# Editing a Minibinder Against a Bacterial Endoribonuclease

The starting design was a 64-residue minibinder that rested its second and third helices against a bacterial endoribonuclease, at a site made mostly of loops.

Target sequence: MQKEIVYSDRAPEPGPYSQAIKYGNLVFVSGQTSDDPVTHEPVKDSVASQTQRILTHIQYILEAAGSGLEKVLKVNVYLSEWEHKKEMNTVYQKFFPHDPPARIAMAVKGLDAGLDVEIDCIAGC

Starting binder sequence: GLQAYMESLSPKKQVAFYIAEAEKRLGRPLTPDERSRVRMAVYAAIEKKLTVEQARRLIREALQ

The predicted pose of the binder on its target:
């Protein structure tokens, strides 16, 4: 069984890593931040808007892997400030309205380009 | 020139440039595996401060 490199042109270009790896029935999605998928530049607007953009990118990457948000098993959320969690959750709930995945959320010392939210996940397929 | 222009681009934009160039040369889209090989070649070229022509050679080798 070999890992498969997953790529979606609807999500931002990754760095020296893959957007996701598919291995067997599992998909491992790299940390997504609030980048514009066309310009590949960071967009530091509201926490809600950053979260919306991130979860949309994850959705596209999962679809390219033959998966979907409904198959997400575990989510990790990284925040620049703990106070952002409430606003992040208002958007998160719209993407995971039923049978939500396992999750951890934490505040970290900093995120790339000074952004406020980063999210990765593991999904079935 | 081209070298100075490329050096002004972020690494992700350099990757995009070289992928577009390779796709035009091959007349088809690159597969996810091929894109990954080009991406890694570009990051290696950036780290080693290679010229555009040296990066192109590394990319062609990565796509064989």
């Amino acid at each position: 069984m070999q890992k498969e490199i997953v790529y979606s042109d609807r999500a931002p270009e990754p760095g020296p890593y893959s957007q996701a790896i598919k291995y067997g029935n599992l998909v491992f999605v790299s940390g997504q931040t609030s980048d514009d998928p066309v310009t590949h530049e960071p967009v530091k607007d509201s926490v809600a808007s950053q979260t919306q953009r991130i979860l949309t990118h994850i959705q596209y990457i999962l679809e390219a892997a033959g998966s979907g948000l409904e198959k997400v098993l575990k989510v990790n959320v990284y925040l620049s400030e703990w106070e952002h969690k409430k606003e992040m959750n208002t958007v998160y709930q719209k993407f995971f309205p039923h049978d939500p995945p396992a999750r951890i959320a934490m505040a970290v010392k900093g995120l790339d380009a000074g952004l406020d939210v980063e999210i990765d996940c593991i999904a079935g397929c | 020139g081209l070298q100075a222009y490329m050096e002004s681009l972020s690494p992700k934009k350099q990757v995009a440039f070289y992928i577009a160039e390779a796709e035009k040369r091959l007349g088809r889209p690159l597969t996810p595996d091929e894109r990954s090989r080009v991406r890694m070649a570009v990051y290696a070229a950036i780290e080693k401060k290679l010229t555009v022509e040296q990066a192109r050679r590394l990319i062609r080798e990565a796509l064989q």

From helix 2, binder K12 and K13 formed salt bridges with target D35 and E41, respectively. Along helix 3, P32 and S36 covered the target's I5 and Y7 patch, R35 and R39 paired with target E13, and M40 and Y43 lay against target P16.

All structures and binding effects described here were computed rather than measured. Each design made one edit to the parent sequence, meaning the best sequence found up to that point.

## 1. Y to W at position 43

Binder Y43 lay against target G15 and P16. The predicted effect of placing tryptophan there was stronger binding. W43 touched the same residues, and binder K13 gained packing against target E41. The larger ring probably covered the glycine and proline surface more fully. The edit was carried forward.

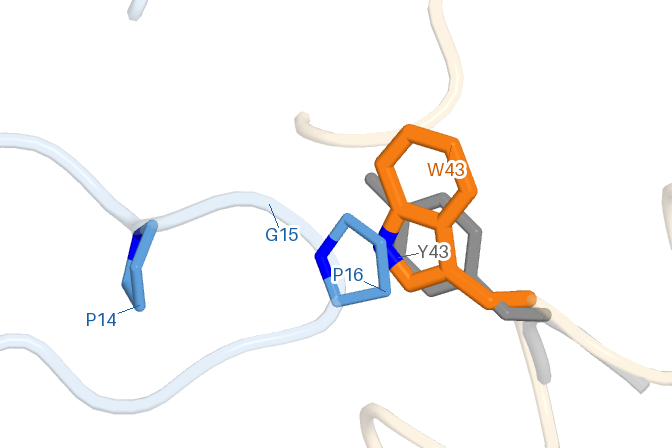
Y to W at position 43, with the old side chain gray, the new one orange, and target P14, G15 and P16 blue. Here and below, any dashes link polar atoms that lie close in one sampled model; only those that persist from model to model count as bonds in the text.

## 2. R to I at position 39

Binder R39 formed a salt bridge with target E13 and leaned on P14. With isoleucine in its place, recognition of the target was predicted to deteriorate sharply. No reliable bound arrangement emerged, plausibly because a short hydrocarbon cannot pair with a carboxylate. The parent sequence stood.

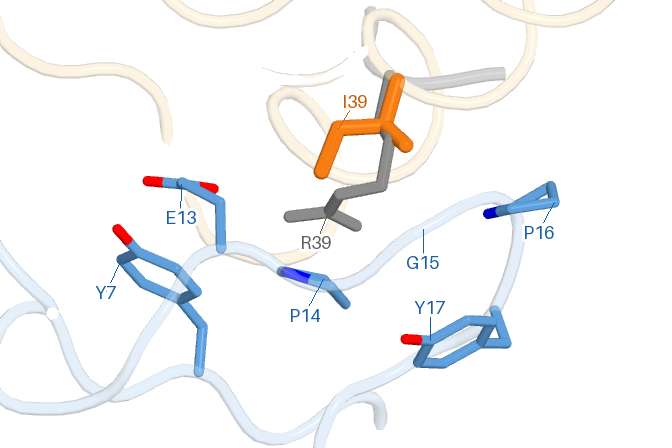
R to I at position 39, near target E13 and P14.

## 3. R to Y at position 39

Tyrosine replaced the arginine that met target E13 and P14. With this edit, the binder was expected to bind far less tightly, and it could not be placed with confidence. Tyrosine can donate a hydrogen bond, but its neutral ring apparently could not stand in for a flexible, charged side chain. R39 stayed.

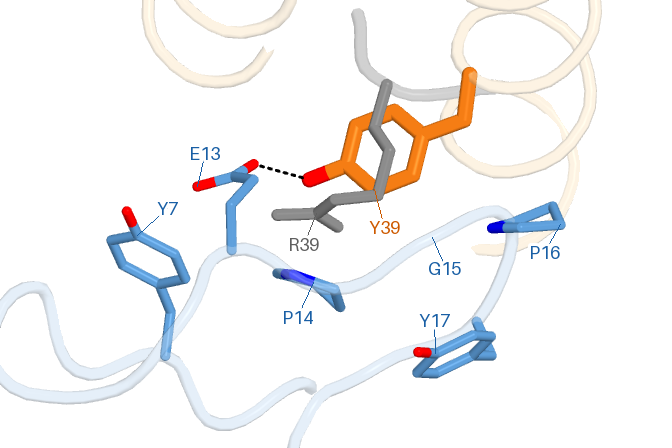
R to Y at position 39, beside target Y7, E13 and P14.

## 4. S to L at position 36

Binder S36 touched I5, on a strand of the target. For the leucine variant, the modelled interface bound worse. L36 still met I5, while binder R39 gained packing against target E13 and G15 and a hydrogen bond to the G15 backbone. These added contacts did not explain the loss. The edit was dropped.

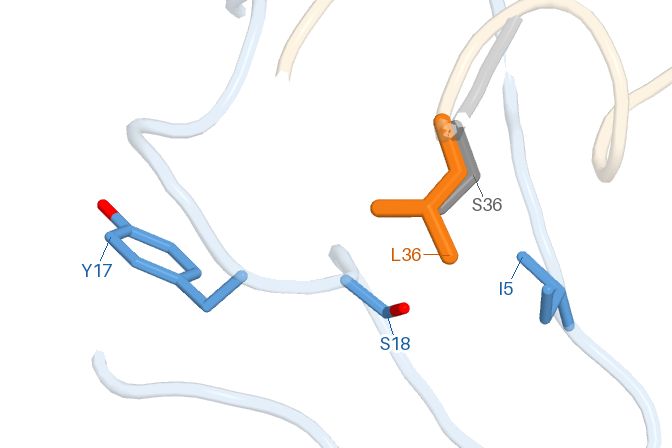
S to L at position 36, with target I5, Y17 and S18.

## 5. R to W at position 39

This design exchanged binder R39, the partner of target E13 and P14, for tryptophan. Predicted affinity fell steeply, leaving the bound position uncertain. An indole offers a broad packing surface but no positive charge, which E13 probably required. The parent sequence was unchanged.

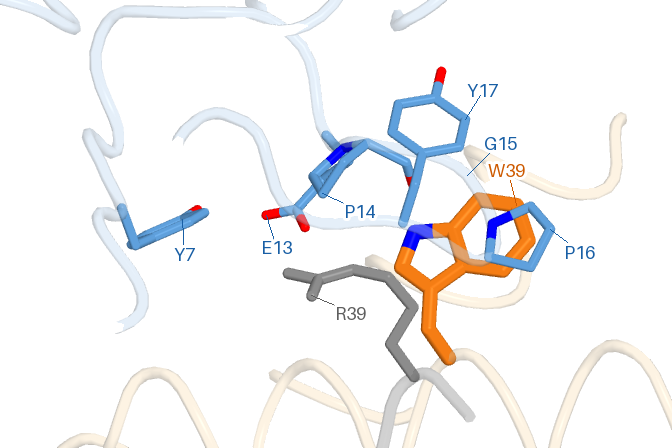
R to W at position 39, alongside target E13 through Y17.

## 6. D to E at position 33

Binder D33, on helix 3, only grazed target I5. The expected effect of glutamate was that binding became neither stronger nor weaker. E33 also just brushed I5, suggesting that extending the same charge by one methylene mattered little at this edge. D33 was retained.

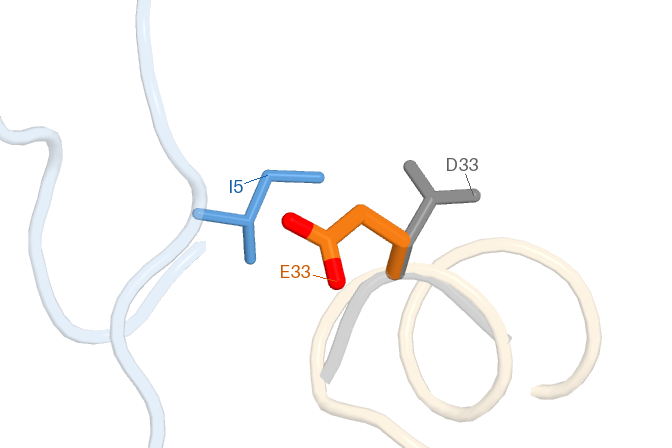
D to E at position 33, with target I5.

## 7. R to A at position 39

Alanine took the place of binder R39, which reached target E13 and P14. Recognition of the target was predicted to deteriorate greatly, and no dependable complex emerged. Since a methyl group is unlikely to crowd anything, the loss pointed to arginine's missing interactions. The edit was discarded.

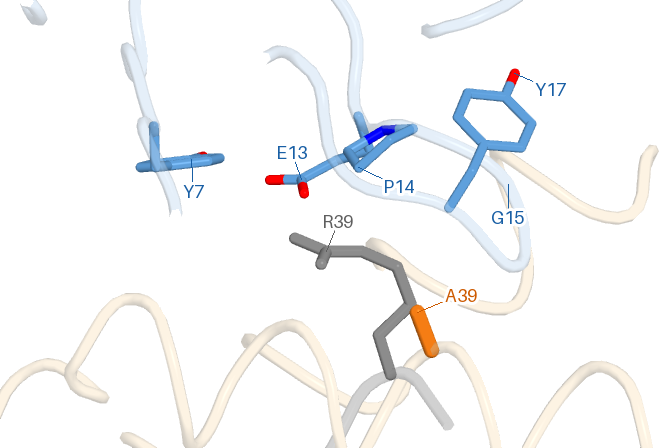
R to A at position 39, near target E13, P14 and G15.

## 8. R to S at position 39

Here a small polar residue replaced the arginine beside target E13 and P14. With serine, the binder was expected to bind much less tightly, and its placement was unresolved. A hydroxyl so near the backbone presumably supplied neither the reach nor the charge needed. R39 remained.

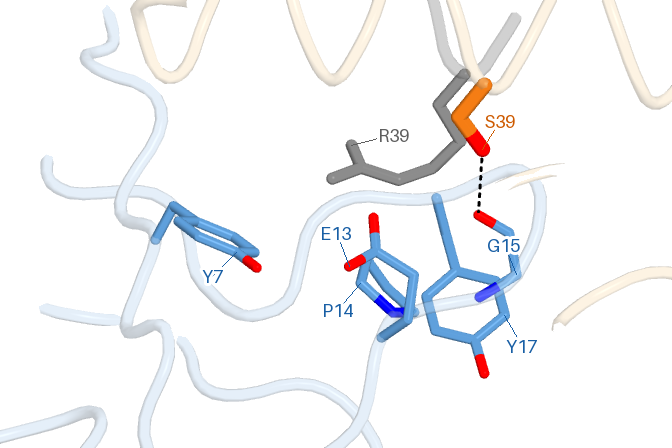
R to S at position 39, with target E13, P14 and Y17.

## 9. R to V at position 39

Binder R39, with its contacts to target E13 and P14, was changed to valine. For this variant, the modelled interface bound far worse, with no trustworthy docking arrangement. As with isoleucine, a branched, greasy side chain seemed unable to compensate for the salt bridge. The parent sequence stood.

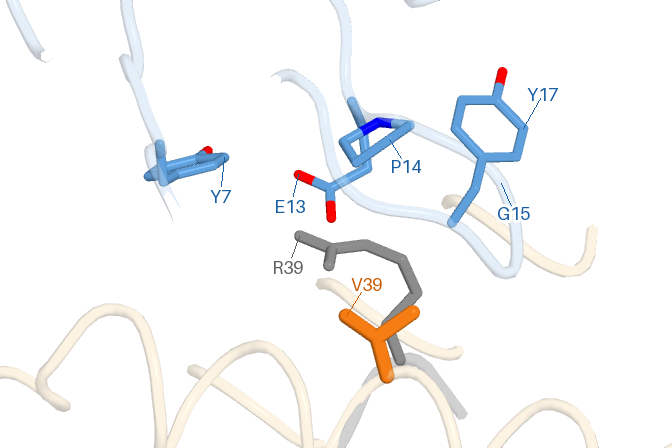
R to V at position 39, beside target E13 and P14.

## 10. M to W at position 40

Binder M40 rested on target P16. Where tryptophan was introduced, predicted affinity dropped steeply, and the binder could not be positioned reliably. Methionine can bend to fit against a proline, whereas the rigid indole may have been too bulky here. M40 was kept.

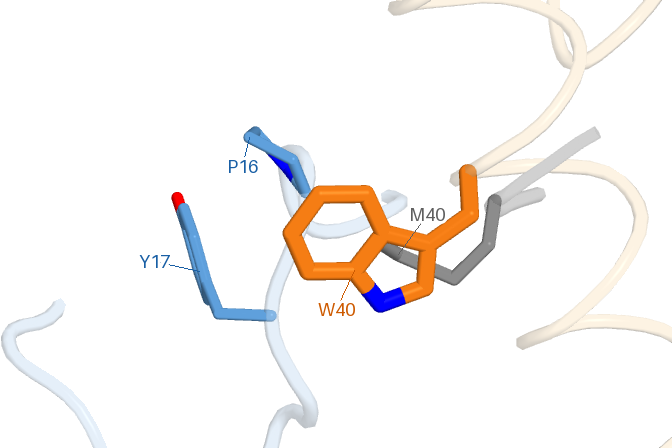
M to W at position 40, with target P16 and Y17.

## 11. R to F at position 35

Binder R35 lay against target Y7 and hydrogen-bonded to it. The predicted effect of phenylalanine was much weaker binding. No convincing complex was obtained. A phenyl ring could in principle pack against tyrosine, but losing the hydrogen bond and charge probably outweighed that. The edit was set aside.

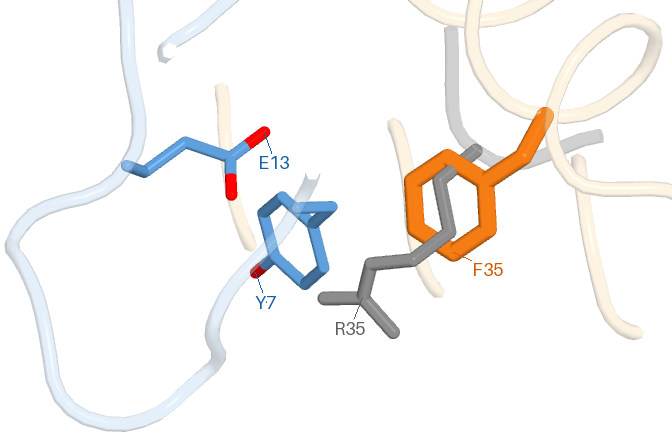
R to F at position 35, with target Y7 and E13.

## 12. A to V at position 16

Binder A16, on helix 2, made only glancing contact with target H40. With valine there, recognition of the target was predicted to improve. V16 packed against both E13 and H40 of the target, so its extra methyl groups probably filled a small gap between them. V16 joined W43 in the parent sequence.

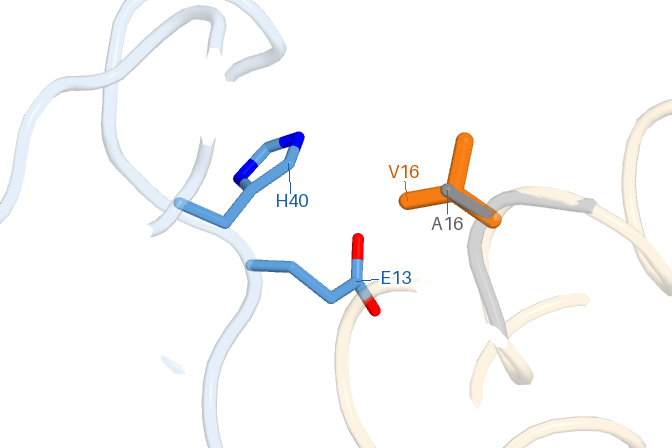
A to V at position 16, with target E13 and H40.

## 13. K to R at position 13

Binder K13 lay along target E41 and formed a salt bridge with it. With arginine, the binder was expected to bind about as tightly. R13 gave up those contacts for a hydrogen bond to the backbone of target T39, apparently an even trade. The parent sequence kept K13.

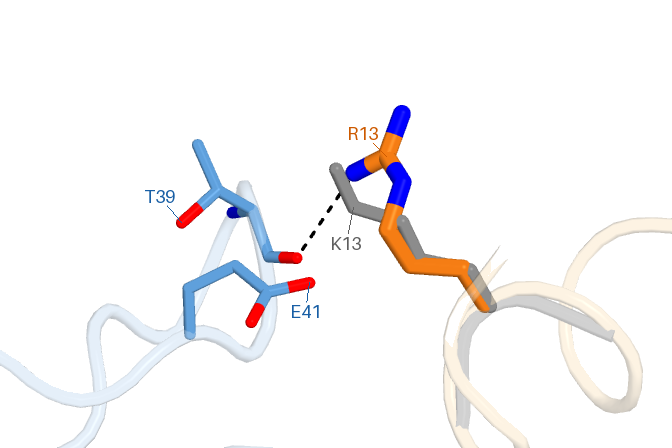
K to R at position 13, with target T39 and E41.

## 14. K to N at position 12

Binder K12 formed a salt bridge with target D35, hydrogen-bonded to the E13 backbone and packed against E13 and P14. For the asparagine variant, the modelled interface bound far worse. N12 merely skimmed target E13, P14, G15 and H40. The shorter, neutral side chain seemed unable to link the two stretches of target as lysine had. K12 stayed.

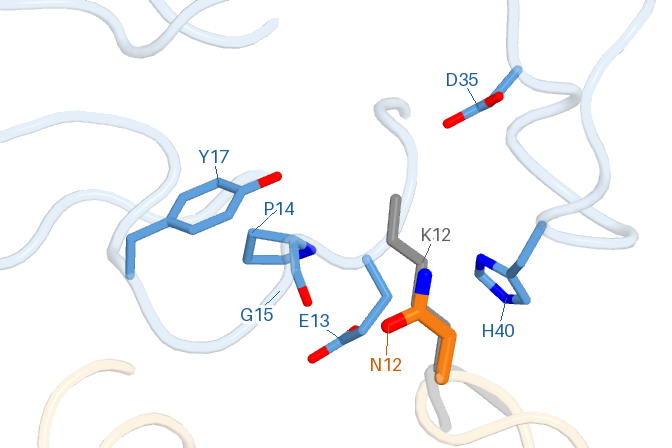
K to N at position 12, near target E13, P14, D35 and H40.

## 15. I to R at position 19

Binder I19, on helix 2, scarcely reached target E13. Where arginine was introduced, predicted affinity fell. R19 made a salt bridge with target E13 and a hydrogen bond to Y7, but binder R35 lost those same interactions and paired with target D9. Binder V16 also lost its packing against E13. The new arginine appeared to compete for partners that were already engaged, and it was not kept.

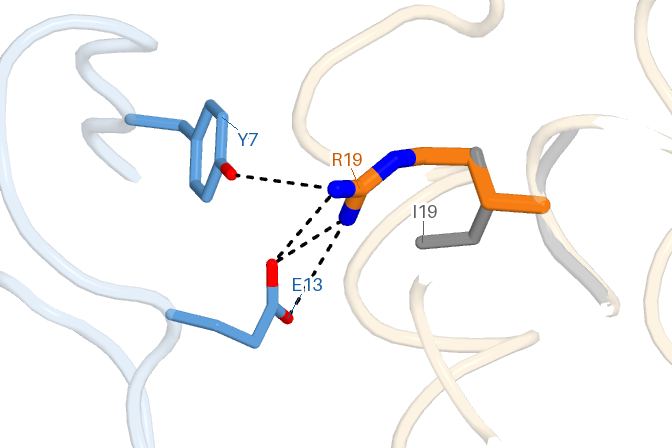
I to R at position 19, with target Y7 and E13.

## 16. I to V at position 19

This design trimmed one carbon from binder I19, which lightly brushed target E13. The computed effect was stronger binding. V19 made no persistent contact with the target, so contacts alone did not explain the gain. A small, neutral residue may have left more room for its neighbors around E13. V19 entered the parent sequence.

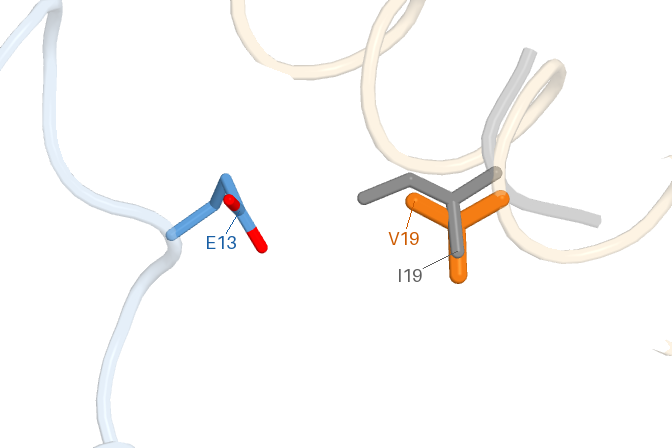
I to V at position 19, with target E13.

## 17. V to A at position 15

Binder V15, on helix 2, sat against target E13. With alanine, recognition of the target was predicted to deteriorate. A15 hardly reached E13, although binder K13 gained packing against target T39, and binder R39 gained hydrogen bonds to the backbone of target G15 and Y17. These apparently did not make up for the lost packing on E13. V15 was retained.

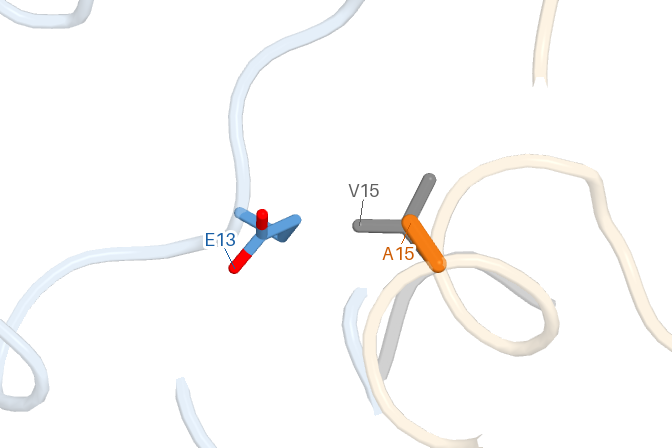
V to A at position 15, with target E13.

## 18. R to P at position 35

In this parent sequence, binder R35 held target Y7 through packing and a hydrogen bond, and formed a salt bridge with E13. With proline, the binder was expected to bind far less tightly, and no credible bound arrangement emerged. Like phenylalanine, proline lacks arginine's polar end, a likely shared cause, and it may also have distorted helix 3. The edit was discarded.

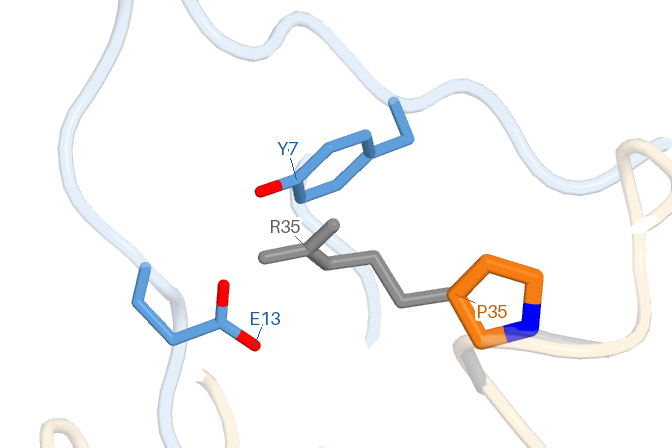
R to P at position 35, with target Y7 and E13.

## The resulting binder

The best sequence was design 16, which combined Y to W at position 43, A to V at position 16 and I to V at position 19. It was predicted to bind far better than the starting design, and its interface was modelled with confidence.

Final binder sequence: GLQAYMESLSPKKQVVFYVAEAEKRLGRPLTPDERSRVRMAVWAAIEKKLTVEQARRLIREALQ

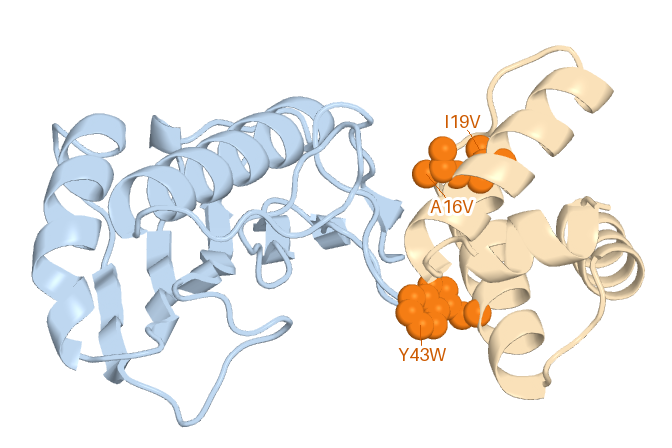
The whole final complex, with the target pale blue, the binder pale orange, and side chains that differ from the start as orange spheres.

## What this target wants from a binder

The predictions favored long, positive side chains around target E13. Binder R39 paired with its carboxylate, R35 linked it to target Y7, and K12 joined its backbone to target D35. Every replacement tried at these positions was uncharged, and each was heavily penalized. Binder position 13 accepted either lysine or arginine.

Around this charged center, the predictions favored nonpolar residues of the appropriate size: valines at binder positions 15 and 16 against target E13, valine at 19, flexible methionine at 40 against target P16, and tryptophan at 43 over target G15 and P16. Near target I5, binder position 36 preferred serine to leucine, position 33 tolerated either acidic residue, and P32 supplied packing but was never varied.

The edits to avoid, on these predictions, were removing the charge at binder position 12, 35 or 39, adding bulk at 36 or 40, shrinking position 15, and placing an arginine at 19, where it appeared to compete with R35.